A binder for this HigA family addiction module antidote protein, from Alphaproteobacteria bacterium MarineAlpha3_Bin3, faces a chemically mixed surface. Nonpolar side chains on the target's helices lie among glutamates and asparagines, so covering the former risks taking water from the latter without supplying new partners.

Target sequence: MDIFSRDVPPTHPGVILAEALENMNLKIMPAASLLGTSRQTLHKIIRGDAPITPPMALKIGTLCGNGPNLWINMQTNHDLWHEARRMRREIEGIEKAVAAR

Starting minibinder, 78 residues: MEEEEEDEEEEERRRKFAKRIIKAIKEFKSLGNPDEDIKQLIKLFKRFFPPDSEFFKELVKTLISLGLEDILEEVMAE

Predicted starting complex, target first:
Amino acid sequence: MDIFSRDVPPTHPGVILAEALENMNLKIMPAASLLGTSRQTLHKIIRGDAPITPPMALKIGTLCGNGPNLWINMQTNHDLWHEARRMRREIEGIEKAVAAR
Amino acid sequence: MEEEEEDEEEEERRRKFAKRIIKAIKEFKSLGNPDEDIKQLIKLFKRFFPPDSEFFKELVKTLISLGLEDILEEVMAE
């Protein structure tokens, strides 16, 4: 199944992060402090309203012990799902142009 | 008692988390993410769930069903 045919969004990395923090018994303020960010920014990431950037992925991956690539790739999967819906007509236009060559 | 209630809530949080990670593993496989991404989900799981737990047994069953037992062995060897 590719990203265009999936009907539901992939899991947002913020959901995994929030649950990891809960299971570490880390409240939002100590977690934000450890991650070098504000409580507001961390809340946005957890809600899916701000992306996990490469610098933040490095910090989160270190905090959780699993490295940065999971966090970046979950963010990418989620973003691609949304962009595929938003940009459908533009992508179809490119596909038609390529096929005509 | 309060201790029993806290233990039940903690156990439910752990069960929810375990199932969330397993769901993400299945999503990564279905979306064609590299096995390396799945390895990092297994590392995350290993941090929170000991190998002798019922949650870890569920992870193992899932990984076998997806043909990923070798990736599990790599994580456990590290």

All structures and outcomes described here were computed, and none was measured in the laboratory. Substitutions always refer to the binder, and each variant was built on the running best and compared with it.

## Variant 1: E27Q/L31V/Q40S

Binder Glu27 formed a salt bridge with target Arg6, Leu31 lay against target Ile3, Pro10 and Asn77, and Gln40 touched target Leu70. With all three replaced, the modelled interface deteriorated sharply. Gln27 still hydrogen-bonded to target Thr11 but lost the salt bridge, and Val31 no longer reached Pro10 or Asn77. Either loss may have contributed.

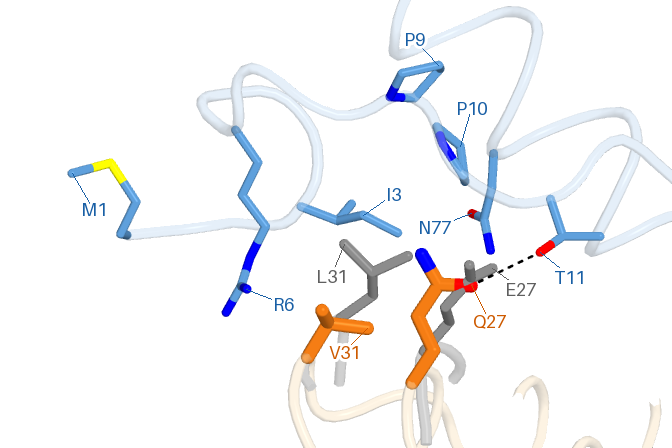
E27Q and L31V near target Ile3, Arg6, Pro10 and Thr11, with old side chains gray, new ones orange and target residues blue. Here and below, any dashes link polar atoms that lie close in one sampled model; the discussion ignores those that don't recur across predictions.

## Variant 2: F17L

Phe17, in the binder's first helix, rested on target Glu19, Ala20 and Asn23. Leucine was predicted to improve binding and was carried forward. It kept those partners, while binder Arg13 gained a backbone hydrogen bond to Asn23, suggesting that the smaller side chain let the helices settle together.

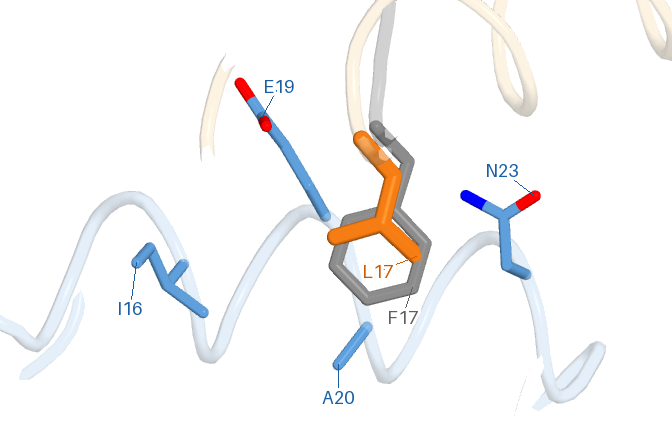
F17L beside target Glu19, Ala20 and Asn23.

## Variant 3: L31Y/L44I

Binder Leu31 touched target Ile3, Pro10 and Asn77, and Leu44, in the second helix, met target Asn66 and Trp71. Predicted affinity was much lower. Ile44 retained both partners, whereas Tyr31 exchanged Asn77 for target Arg6, and binder Glu27 lost its salt bridge. The ring may have disturbed that region, although a cost from branched isoleucine could not be excluded.

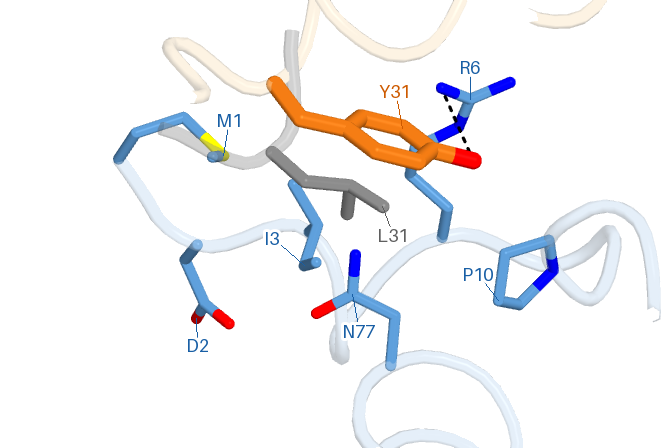
L31Y among target Ile3, Arg6, Pro10 and Asn77.

## Variant 4: R20W/E27S/F28T

Along the binder's first helix, Arg20 paired with target Glu19, Glu27 paired with target Arg6, and Phe28 covered target Leu70, Asn73 and Met74. This variant underperformed badly in silico. Both salt bridges disappeared and Thr28 made no lasting contact, so lost charge pairing and lost nonpolar burial were both plausible causes.

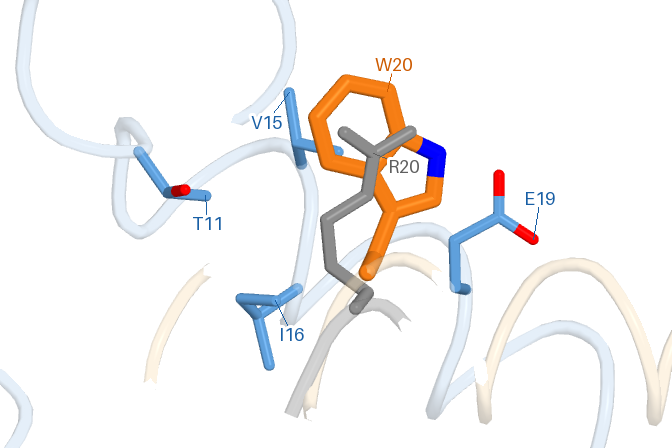
R20W with target Thr11, Val15, Ile16 and Glu19.

## Variant 5: R20H

Besides pairing with Glu19, binder Arg20 lay across target Val15 and Ile16. Histidine left predicted affinity essentially unchanged and was not retained. It touched Val15 and hydrogen-bonded to Glu19, while binder Ile21 picked up Ile16. The salt bridge therefore appeared replaceable.

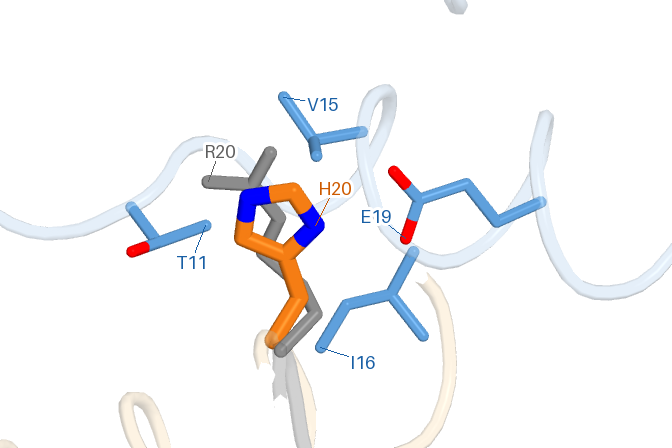
R20H next to target Val15, Ile16 and Glu19.

## Variant 6: R20K/E27W/S30R

Binder Arg20 and Glu27 held their salt bridges, while Ser30 only grazed target Asp2 and Arg6. The variant performed about as well as the running best in silico and was set aside. The binder shifted, with Lys20 touching target Val15 and Trp27 spreading over target Phe4, Arg6, Pro10 and Trp81. This aromatic packing may have offset the lost ion pairs and the like charges of binder Arg30 and target Arg6.

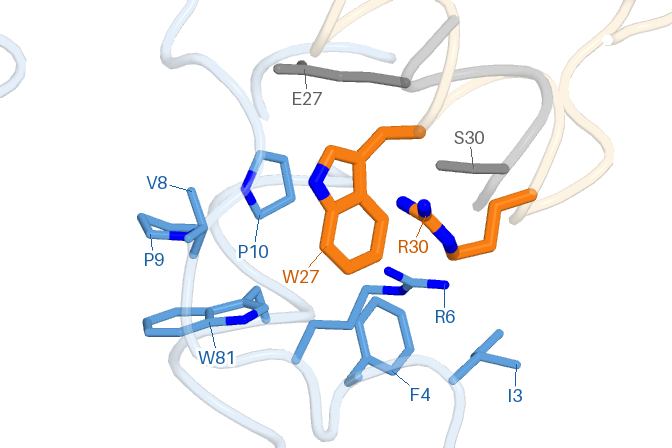
E27W and S30R near target Phe4, Arg6, Pro10 and Trp81.

## Variant 7: R20H/N33E/L44Y

Binder Arg20 engaged target Glu19, the loop residue Asn33 hydrogen-bonded to target Asn77, and Leu44 sat against target Asn66 and Trp71. The combination was predicted to impair binding severely, and the binder could not be placed reliably. Since R20H alone had been tolerated, suspicion fell on the bulk of Tyr44 or the charge of Glu33.

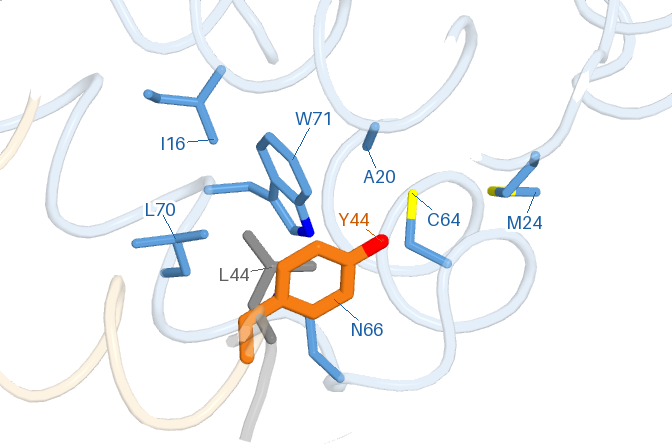
L44Y amid target Cys64, Asn66, Leu70 and Trp71.

## Variant 8: L31G/N33R/D37A

Binder Leu31 and Asn33 both contacted target Asn77, and Asp37 hydrogen-bonded to target Asn73. A large deterioration of the modelled interface followed. Gly31 traded side-chain packing for a backbone hydrogen bond with target Met1, Arg33 kept the bond to Asn77, and Ala37 merely touched Asn73. Binder Phe28 also left target Leu70, hinting at a wider loosening.

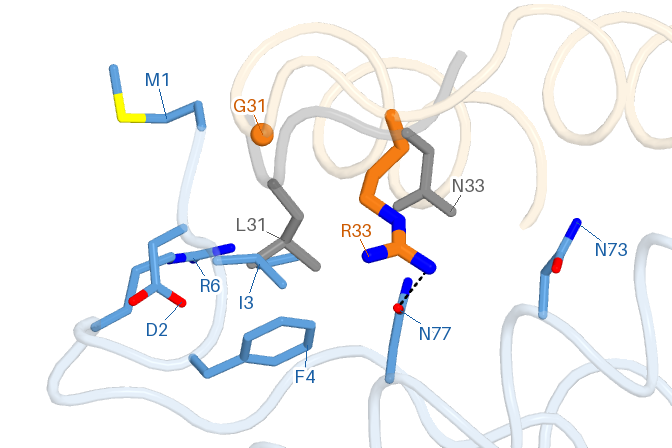
L31G and N33R with target Met1, Ile3, Asn73 and Asn77.

## Variant 9: N33R

Here only binder Asn33, the partner of target Asn77, was changed. Predicted affinity was lower. Arginine preserved the hydrogen bond, but binder Glu27 lost its salt bridge, Phe28 lost target Asn73 and Leu31 lost target Pro10. Accommodating the longer side chain seemingly unsettled its neighbours.

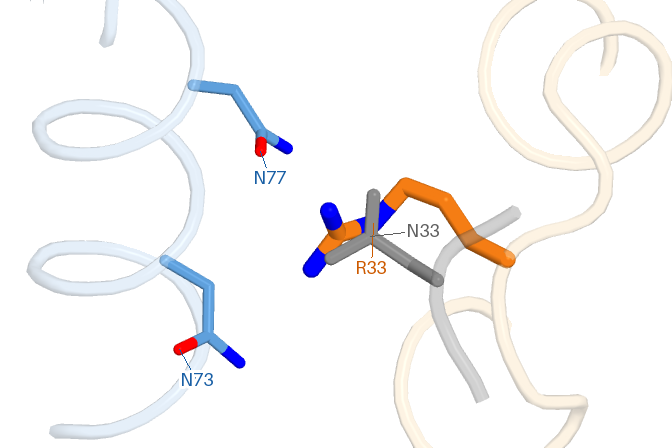
N33R beside target Asn73 and Asn77.

## Variant 10: K23A/S30M/L44N

Binder Lys23 and Ser30 had only marginal contacts, whereas Leu44 lay against target Asn66 and Trp71. The variant underperformed by a wide margin in silico. No dependable binding arrangement emerged, so contacts could not explain the result. Placing a polar amide at the nonpolar Leu44 site was a plausible cause, though it was not tested alone.

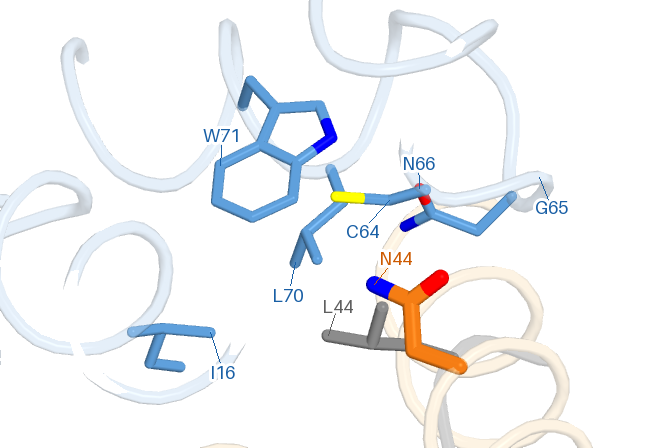
L44N, laid onto the earlier design's pose, near target Cys64, Asn66 and Trp71.

## Variant 11: R20V/S30E

Binder Arg20 spanned target Val15, Ile16 and Glu19, and Ser30 lay just within reach of target Arg6. The modelled interface neither improved nor deteriorated appreciably, and the running best stood. Val20 kept the packing without the charge, while Glu30 touched target Met1 and paired with Arg6. One salt bridge may have replaced another, or neither mattered much.

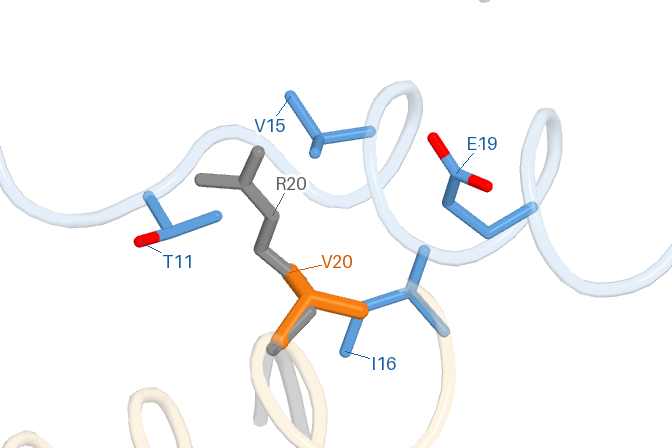
R20V facing target Val15, Ile16 and Glu19.

## Variant 12: A24V/N33R/Q40G

Binder Ala24 scarcely reached target Ile16 and Met74, Asn33 bonded to target Asn77, and Gln40 contacted target Asn66, Asn69 and Leu70. The modelled interface improved, and all three substitutions were carried forward. Val24 fitted against target Thr11, Ile16 and Met74, Arg33 hydrogen-bonded to both Asn73 and Asn77, and Gly40 kept the backbone bond to Asn66. Because N33R alone had been unfavorable, the gain probably depended on its companions, perhaps on valine filling an underpacked space.

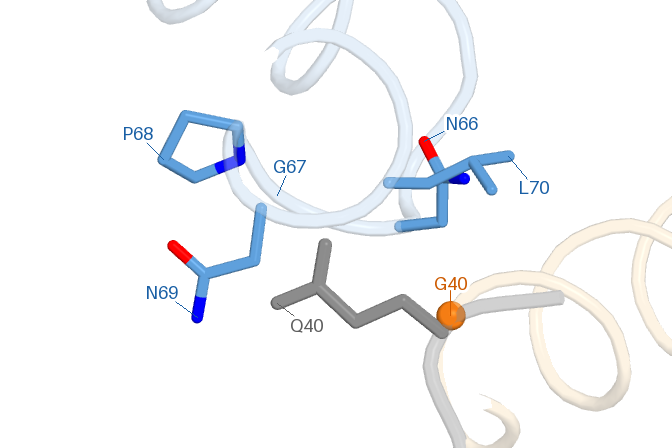
Q40G alongside target Asn66, Asn69 and Leu70.

## Variant 13: F48L

Phe48, in the binder's second helix, covered target Ala20, Asn23 and Met24. Leucine was predicted to impair binding greatly. It kept Ala20 and Met24 but lost Asn23, and the distant salt bridge of binder Glu27 also disappeared. The broad ring may have helped to seat the whole binder.

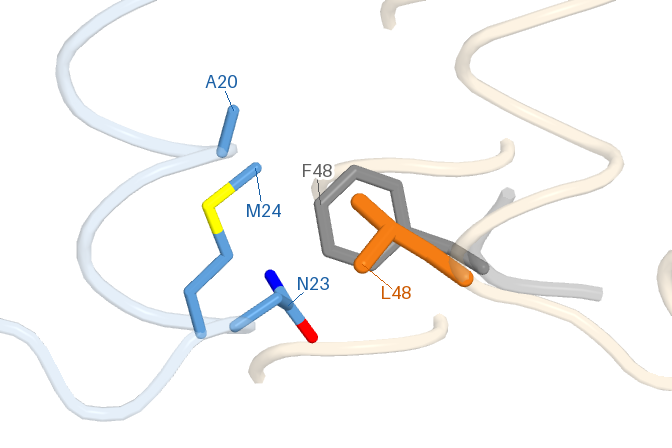
F48L with target Ala20, Asn23 and Met24.

## Variant 14: R14K/L41A

Binder Arg14 made a backbone hydrogen bond to target Asn23, and Leu41 leaned on target Leu70. This pair outperformed the running best in silico and was kept. Lys14 made the same bond, while Ala41 hardly reached Leu70. With no new contact appearing, the gain remained unexplained.

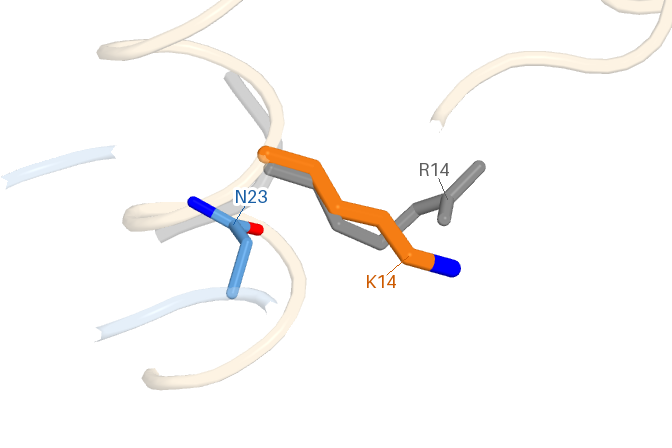
R14K beside target Asn23.

## Variant 15: L31G/D37A/K43R

Binder Leu31 touched target Ile3 and Asn77, Asp37 brushed target Asn73, and Lys43 lay on target Asn66. Predicted affinity stayed about level, and the substitutions were not adopted. Gly31 made little contact and binder Glu27 lost its salt bridge, but Arg43 kept Asn66, and binder Ala37 and Pro34 settled against Asn73. That packing may have compensated. The contrast with variant 8 suggested that the cost of L31G/D37A depended on the surrounding sequence.

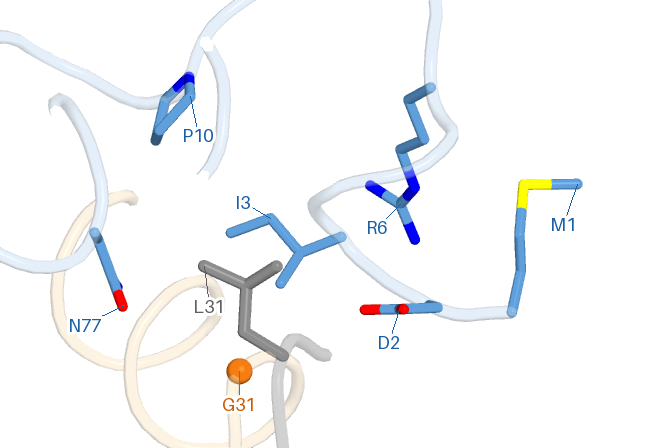
L31G near target Ile3, Arg6, Pro10 and Asn77.

## Variant 16: L17K

Binder Leu17 rested on target Glu19, Ala20 and Asn23. With lysine there, predicted affinity was far lower. Lys17 formed a salt bridge with target Glu22 but abandoned Ala20 and Asn23, and binder Arg13 and Lys14 lost their backbone bonds to Asn23. The new ion pair apparently could not replace close nonpolar packing.

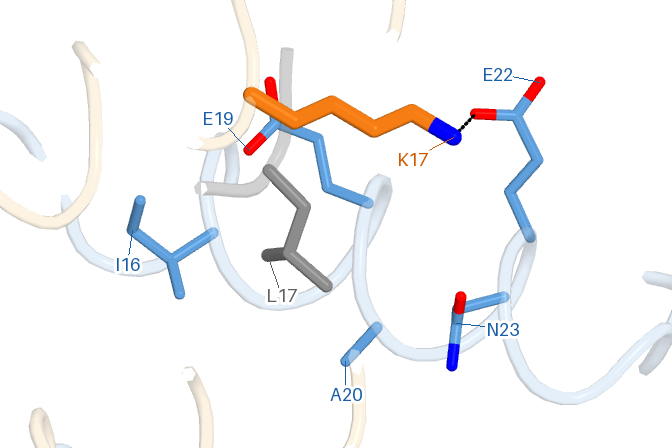
L17K among target Glu19, Ala20, Glu22 and Asn23.

## The resulting design and the target's preferences

Variant 14 was the best overall. It carried R14K/F17L/A24V/N33R/Q40G/L41A and far outperformed the starting design in silico, with a confidently modelled interface.

Final sequence: MEEEEEDEEEEERKRKLAKRIIKVIKEFKSLGRPDEDIKGAIKLFKRFFPPDSEFFKELVKTLISLGLEDILEEVMAE

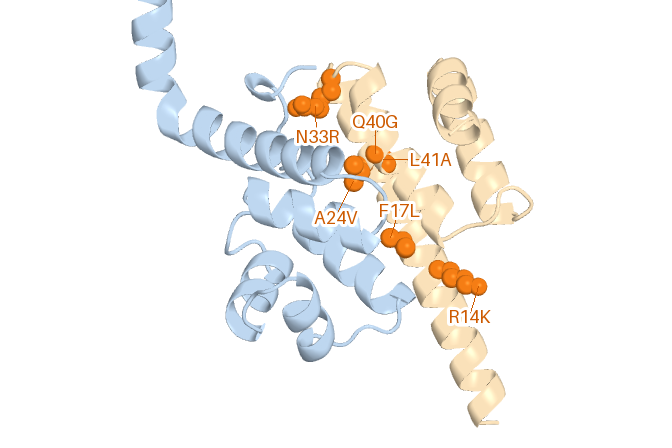
The final complex, with the target pale blue, the binder pale orange and side chains that differ from the start as orange spheres.

The predictions favored two binder helices presenting nonpolar side chains of well-matched size. The clearest evidence concerned the patch around target Ala20 and Asn23, which preferred leucine to phenylalanine or lysine at binder position 17, but phenylalanine to leucine at position 48. Binder Val24, Phe28 and Leu44 covered target Ile16, Leu70, Trp71 and Met74, although support for them came only from combined substitutions.

Polar contacts depended more on context. Binder Glu27 suited target Arg6 and Thr11, yet tryptophan was tolerated there in one combination, and binder Arg33 was favored only alongside Val24 and Gly40. Position 20 accepted several side chains, while leucine was the safest choice at 31. The predictions argued against a positive charge at 17 or loss of the ring at 48 and, more tentatively, against small polar residues at 27 and 28 or replacement of Leu44.